# Shaping a nanobody against a DUF3263 domain-containing protein

A surface that mixes charge with aromatic rings poses a chemical problem: a binder must cover the rings without stranding polar groups that water would otherwise satisfy. The site on this DUF3263 domain-containing protein is such a surface, built from helices and adjoining loops. The binder is a nanobody that approaches through its CDR2 and CDR3 loops.

Target sequence: MLTDRDIHMLDFERRWWRDPSAKREAIRSEFGVSPVRYFQQLNNLISQPDALDYDPVLVRMLLRRRDG

Starting nanobody: QVQLVESGGGLVQAGGSLRLSCAASGRTSSLASMGWFRQAQGKEREFVATIFVGSGYAYYTNSVKGRFTISRDDATNTVYLQMNSLKPEDTAIYYCAARVTDGAPYFREADGYDYWGQGTQVTVSS

Structure prediction before any mutation:
Amino acid sequence: MLTDRDIHMLDFERRWWRDPSAKREAIRSEFGVSPVRYFQQLNNLISQPDALDYDPVLVRMLLRRRDG
Amino acid sequence: QVQLVESGGGLVQAGGSLRLSCAASGRTSSLASMGWFRQAQGKEREFVATIFVGSGYAYYTNSVKGRFTISRDDATNTVYLQMNSLKPEDTAIYYCAARVTDGAPYFREADGYDYWGQGTQVTVSS
């Protein structure tokens, strides 16, 4: 079952971020972790079946990006 | 550390609109999100809406979706709740709340919020 933070992390990735610096700063402020740690957490999250159920298009895209 | 001051409450007829404001001051750079809760007489405080300060992403309780809009002015650290199509069941004290950056996961639950305003009364008459 996804937490509020998990849902916010997926929604956060759904947005188009033009400026990578702005994305990194928003990660620190909204999730309270470094960008490196955030992406580790995101990588674990998108493996969960509940994440796929929440937003299949996004999660499949993120899985392709992670797995290459 | 962070002080929150609400304004804009009042009495309004059903179908009417109000705009609430919440000005944040103090150490606001540590905030992850700001939002609104409400408490009707005899009920527990319930989540209304929150907005994340970096992304601007907003979340709403189901009963207000399409009627309420939360927004934020970065320059003034002020959050607004535009309440349209008000119903008598929206009558409550509305509290501004702020959540710090430390990664707290619970933006729909009151326990996840670190700072609270004193509340502003909204009364919707039929």

All structures and binding outcomes here are computed, not measured. Numbering runs sequentially along each chain, without an antibody scheme. Each step mutates the incumbent, the best nanobody so far, and is compared with it.

## Step 1: Position 52

With valine in place of Phe52 in CDR2, predicted binding deteriorates sharply. The phenyl ring lies against the target's His8 and Glu30, whereas the variant has no reliable docked structure. Valine may be too short to span that space.

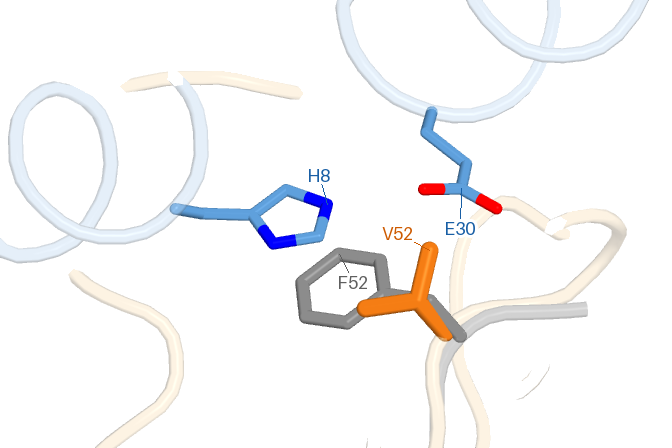
Valine in place of Phe52, overlaid on the incumbent's pose near His8 and Glu30, with the old side chain gray, the new one orange and target residues blue. Throughout, dashed lines are the polar contacts of just the one model drawn; the description keeps to bonds found in a majority of the models.

## Step 2: Positions 54 and 55

The variant with threonine in place of Gly54 and aspartate in place of Ser55 is predicted to lose much affinity. Both original CDR2 residues hydrogen-bond to the target's Glu30, and no convincing complex emerges without them. Aspartate could repel that glutamate, though threonine may share the blame.

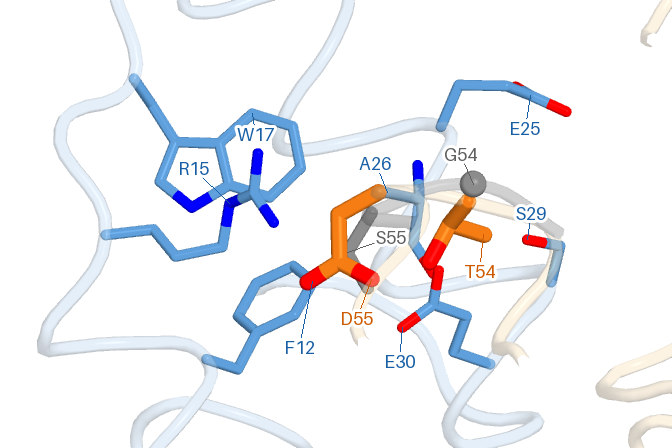
Thr54 and Asp55 overlaid on the incumbent's pose near the target's Phe12, Arg15, Trp17 and Glu30.

## Step 3: Positions 53 and 59

With asparagine in place of Val53 and glutamine in place of Tyr59, the binder is expected to bind far more loosely. Val53 only grazes the target's Glu30, but Tyr59 both packs and hydrogen-bonds against His8 and Asp11. The variant's placement is uncertain, and the missing ring is the likelier cause.

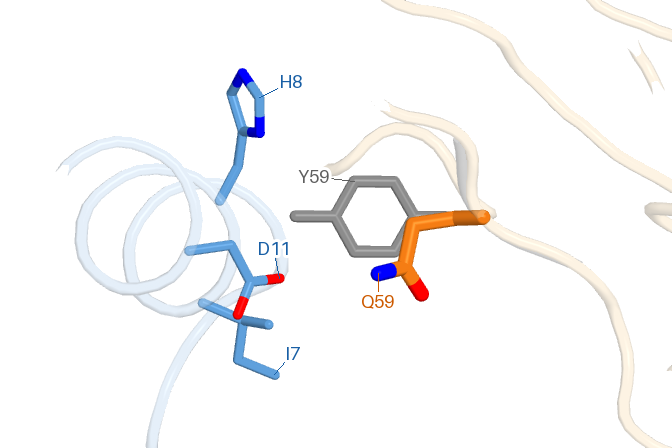
Glutamine in place of Tyr59, overlaid on the incumbent's pose near the target's Ile7, His8 and Asp11.

## Step 4: Positions 106 and 107

With tryptophan in place of Tyr106 and methionine in place of Phe107, predicted recognition is much poorer. In CDR3, Tyr106 brushes the target's Asp4, while Phe107 rests on it and offers a backbone hydrogen bond. The variant docks unconvincingly, perhaps because altered bulk shifts that backbone.

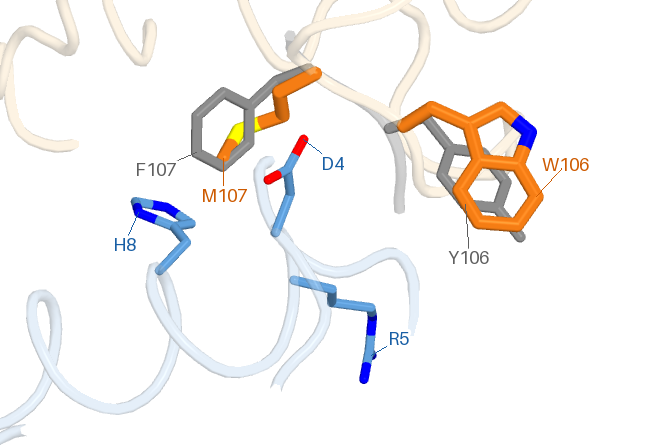
Trp106 and Met107 overlaid on the incumbent's pose near the target's Asp4, Arg5 and His8.

## Step 5: Position 55

Alanine in place of Ser55 is expected to hurt binding badly. Serine nestles against the target's Phe12 and Trp17, bonds through its backbone to Arg15 and Glu30, and gives its hydroxyl to Glu30. Alanine lacks only that hydroxyl yet yields no dependable complex, suggesting that this hydrogen bond anchors the loop.

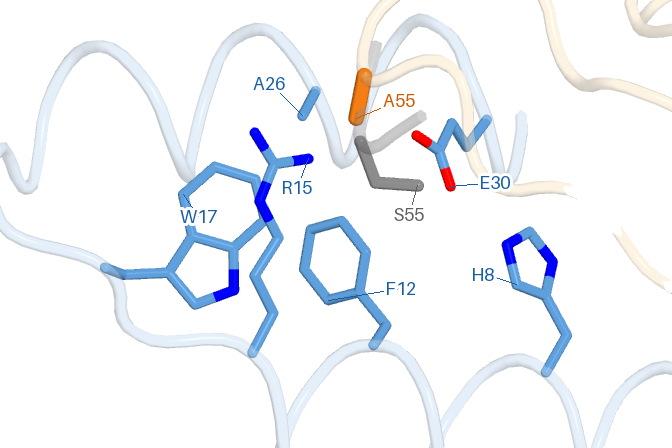
Alanine in place of Ser55, with the target's Phe12, Arg15, Trp17 and Glu30.

## Step 6: Positions 57 and 105

For the variant with tryptophan in place of Tyr57 and valine in place of Pro105, modelled binding deteriorates severely. Tyr57 packs against the target's Asp11 and Arg15 and hydrogen-bonds to Arg14; Pro105 pairs backbone to backbone with Arg5. The variant finds no clear position, possibly through crowding in CDR2 or lost rigidity in CDR3.

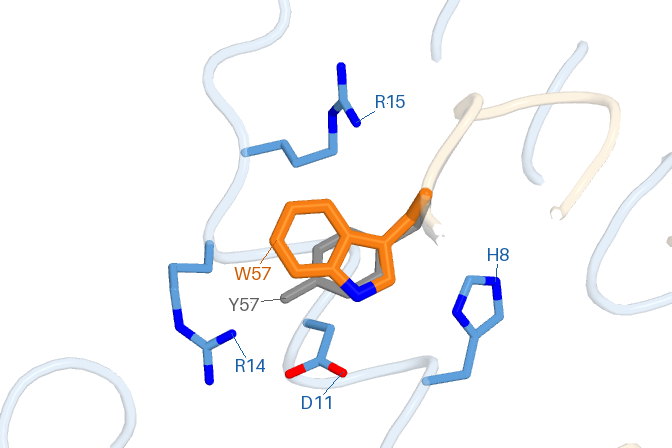
Tryptophan in place of Tyr57, overlaid on the incumbent's pose near the target's Asp11, Arg14 and Arg15.

## Step 7: Positions 52 and 106

The variant with glutamate in place of Phe52 and phenylalanine in place of Tyr106 suffers a large predicted loss of affinity. It cannot be placed with confidence. Tyr106 has little contact to lose, so suspicion falls on trading a packing ring for an acid beside the target's Glu30.

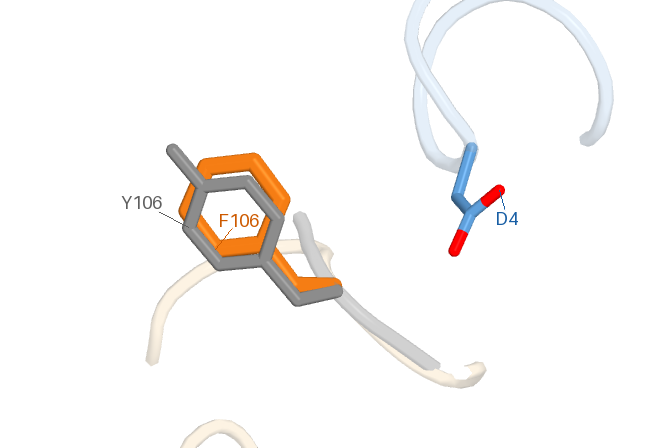
Phenylalanine in place of Tyr106, overlaid on the incumbent's pose near the target's Asp4.

## Step 8: Positions 59 and 106

With glutamate in place of Tyr59 and phenylalanine in place of Tyr106, the binder is predicted to bind much more loosely. No trustworthy complex results. Glutamate would remove the ring from the target's His8 and set like charge against Asp11, although the mutation at 106 may contribute.

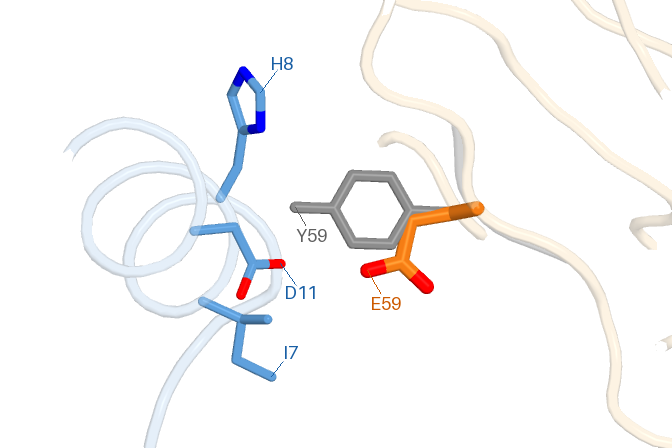
Glutamate in place of Tyr59, overlaid on the incumbent's pose near the target's Ile7, His8 and Asp11.

## Step 9: Positions 103 and 108

With leucine in place of Gly103 and asparagine in place of Arg108, modelled recognition is far poorer. Gly103 skims the target's Arg5 and Phe31, and Arg108 forms a salt bridge with Asp4. The variant's docking is unresolved; neutral asparagine cannot supply that bridge, and leucine may be too bulky.

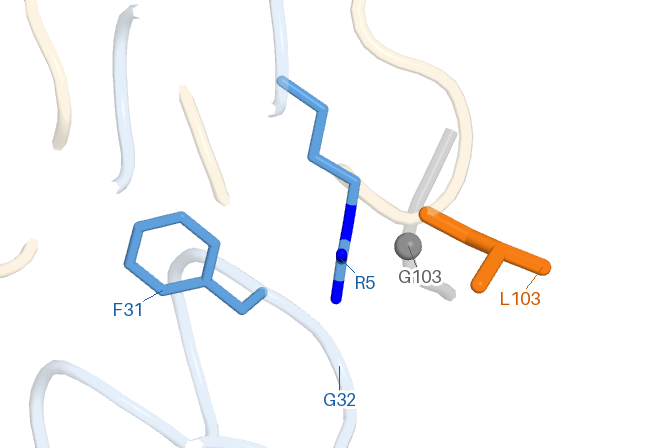
Leucine in place of Gly103, overlaid on the incumbent's pose near the target's Arg5, Phe31 and Gly32.

## Step 10: Position 57

Histidine in place of Tyr57 is predicted to be roughly neutral for binding. The smaller ring leaves the target's Arg14 and Arg15, packs against His8 and Asp11, and hydrogen-bonds to the Asp11 backbone. The binder's Phe107 and Arg108 lose their backbone bonds to Asp4. These changes may offset each other, and the starting design remains the incumbent.

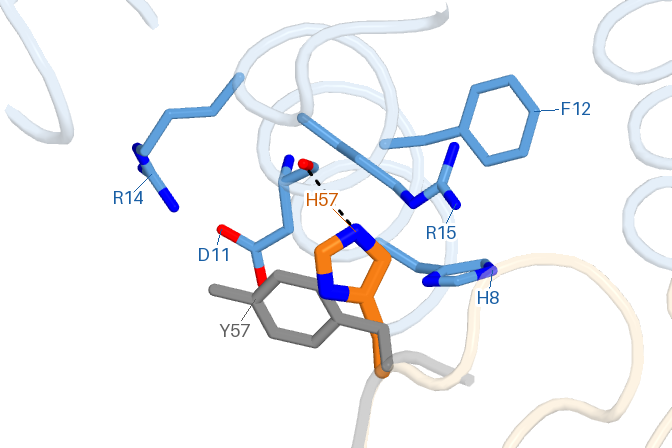
Histidine in place of Tyr57, with the target's His8, Asp11, Arg14 and Arg15.

## Step 11: Position 54

With histidine in place of Gly54, predicted binding improves. Glycine's backbone bond to the target's Glu30 survives, while the ring adds packing on Glu25, Ala26, Ser29 and Glu30 and a hydrogen bond to Ser29. The binder's Leu31 also gains a backbone bond to Ser29. This wider coverage plausibly explains the gain, and the variant becomes the incumbent.

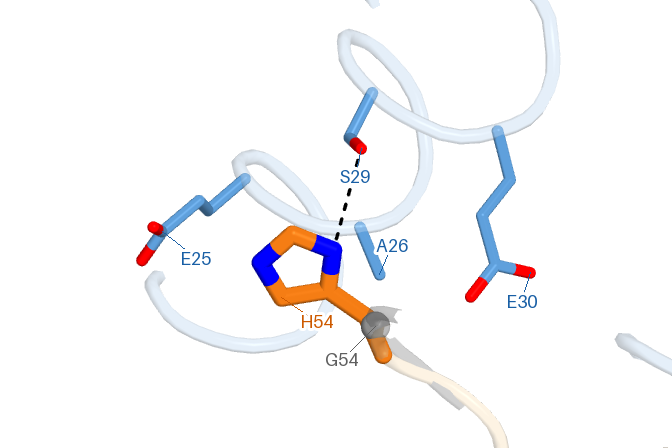
Histidine in place of Gly54, with the target's Glu25, Ala26, Ser29 and Glu30.

## Step 12: Positions 57 and 101

The variant with phenylalanine in place of Tyr57 and proline in place of Thr101 gains predicted affinity. Phe57 gives up the incumbent's hydrogen bond to the target's Asp11 backbone but extends its packing to His8 and Phe12. Pro101 loses a bond to the Ser29 backbone, still rests on Ser29 and Gly32, and may stiffen CDR3. The binder's Ala32 now meets Glu30. Neither mutation can take sole credit; both are carried forward.

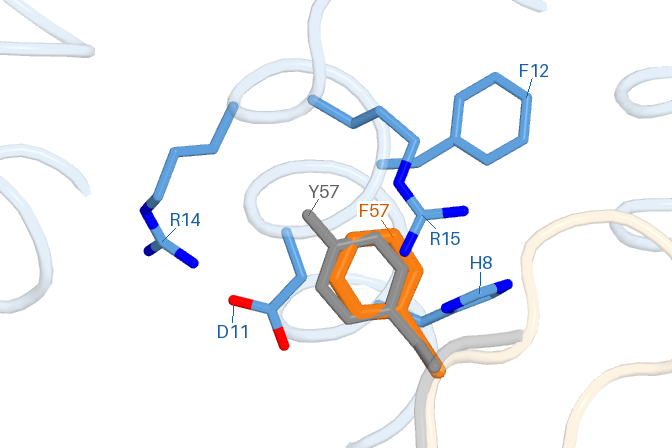
Phenylalanine in place of Tyr57, with the target's His8, Asp11, Phe12 and Arg15.

## Step 13: Positions 59 and 106

With glutamate in place of Tyr59 and valine in place of Tyr106, the binder is expected to bind far more loosely. Tyr106 now packs on the target's Thr3 and Asp4, so both mutations remove an engaged ring. No credible complex forms, and repulsion from Asp11 is again a possible factor.

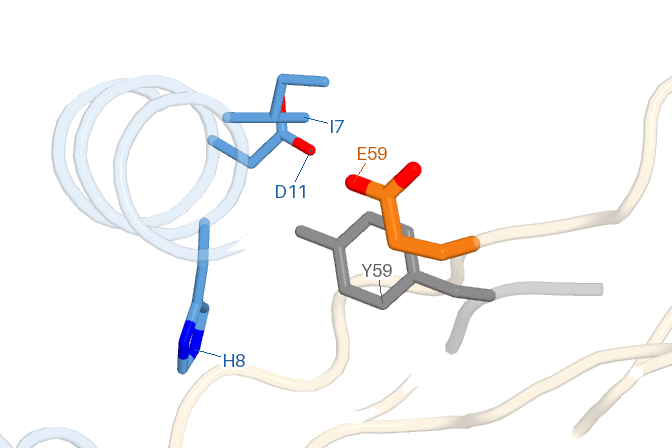
Glutamate in place of Tyr59, with the target's Ile7, His8 and Asp11.

## Step 14: Positions 52 and 57

With serine in place of Phe52 and valine in place of Phe57, computed recognition is much poorer. Together the rings cover the target's His8, Asp11, Phe12, Arg15 and Glu30. The variant has no settled placement, probably because small side chains leave this surface unfilled.

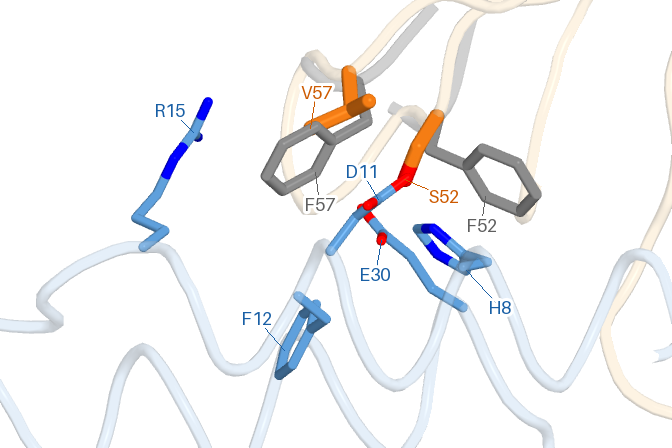
Ser52 and Val57 overlaid on the incumbent's pose near the target's His8, Phe12, Arg15 and Glu30.

## Step 15: Positions 54 and 103

Glycine in place of His54, together with alanine in place of Gly103, is expected to help binding. Position 54 retains only its backbone bond to the target's Glu30, and the binder's Leu31, Ala32 and Pro101 also shed contacts. Ala103 merely extends a light touch on the target's Arg5 and Phe31 to Gly32 and Val33. The contacts do not explain the gain, though alanine might steady the loop. Both mutations enter the incumbent.

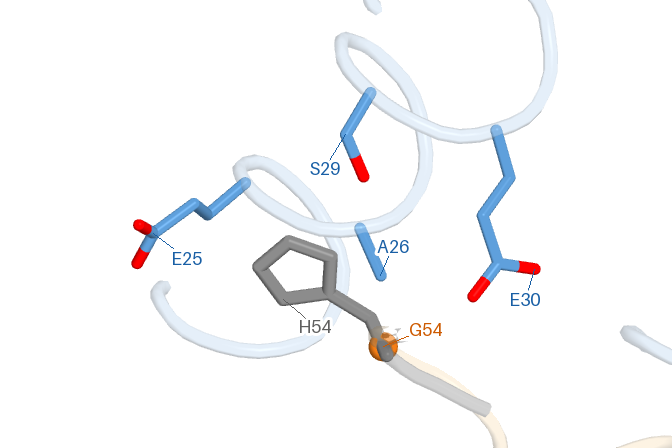
Glycine in place of His54, with the target's Glu25, Ala26, Ser29 and Glu30.

## Step 16: Position 52

With lysine in place of Phe52, computed binding deteriorates steeply. Although its charge complements the target's Glu30, lysine gives no reliable complex. As with valine, the likely deficit is a flat face against His8 and Glu30.

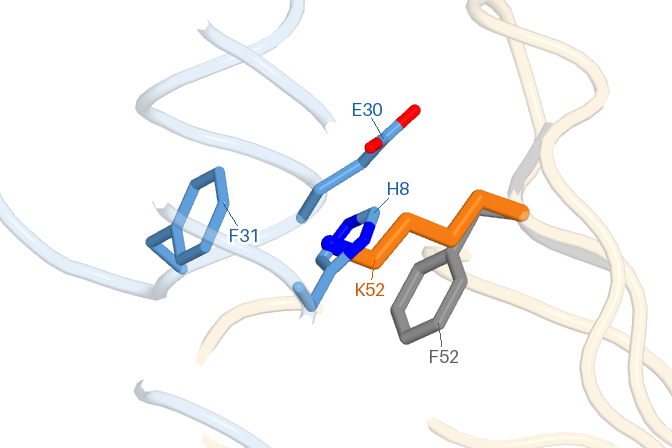
Lysine in place of Phe52, overlaid on the incumbent's pose near the target's His8, Glu30 and Phe31.

## Step 17: Position 54

The variant with serine in place of Gly54 keeps about the same predicted affinity. Serine preserves the backbone bond to the target's Glu30, packs on Ala26 and Glu30, and hydrogen-bonds to Ser29. These additions bring no clear benefit, so the incumbent keeps glycine.

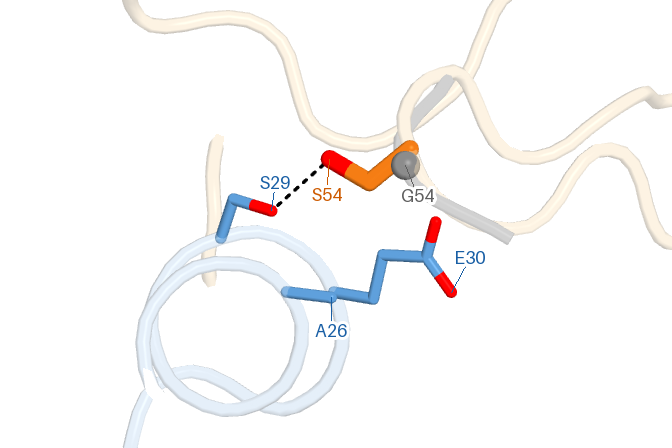
Serine in place of Gly54, with the target's Ala26, Ser29 and Glu30.

## Step 18: Positions 54 and 102

With glutamine in place of Gly54 and asparagine in place of Asp102, the binder is predicted to bind more tightly. Gln54 keeps the backbone bond to the target's Glu30 and adds packing on Ala26 and Glu30. Asn102, like aspartate, only brushes Glu30, Phe31 and Gly32, but removing a negative charge there may ease repulsion. Their effects cannot be separated, and both are kept.

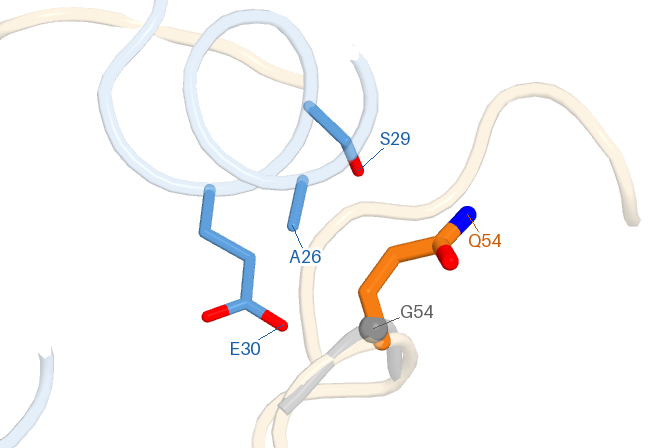
Glutamine in place of Gly54, with the target's Ala26, Ser29 and Glu30.

## What this target wants

The best design carries Gln54, Phe57, Pro101, Asn102 and Ala103. Its interface is modelled with confidence, and its predicted binding is far better than the starting nanobody's.

Final nanobody: QVQLVESGGGLVQAGGSLRLSCAASGRTSSLASMGWFRQAQGKEREFVATIFVQSGFAYYTNSVKGRFTISRDDATNTVYLQMNSLKPEDTAIYYCAARVPNAAPYFREADGYDYWGQGTQVTVSS

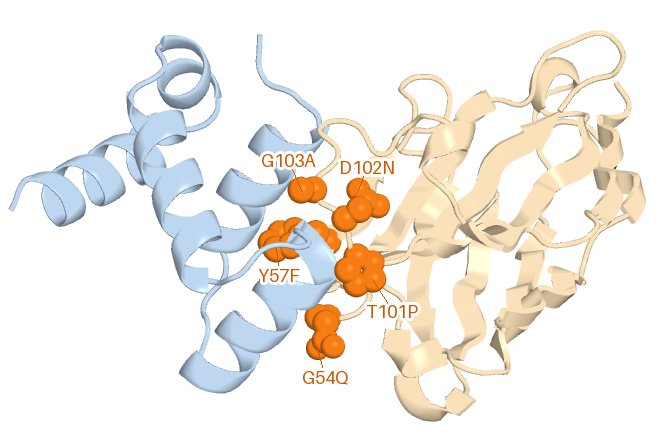
The final complex, with the target pale blue, the binder pale orange and side chains that differ from the start as orange spheres.

In CDR2, the predictions favor phenylalanine at 52 against the target's His8 and Glu30, and a serine hydroxyl at 55 for Glu30; these have the clearest single-mutation support. Position 57 suits a single aromatic ring near Asp11, Phe12 and Arg15. Position 54 accepts several side chains, each preserving the backbone bond to Glu30. Tyr59 appears worth keeping beside His8 and Asp11, though it is never changed alone.

In CDR3, also on evidence from paired mutations, the predictions favor keeping Pro105 through Arg108 around the target's Asp4, with arginine supplying the salt bridge. Proline at 101, a neutral amide at 102 and alanine at 103 all fit. The changes to avoid are stripping away the interface rings, removing the Ser55 hydroxyl and, probably, placing acids beside the target's Asp11 or Glu30.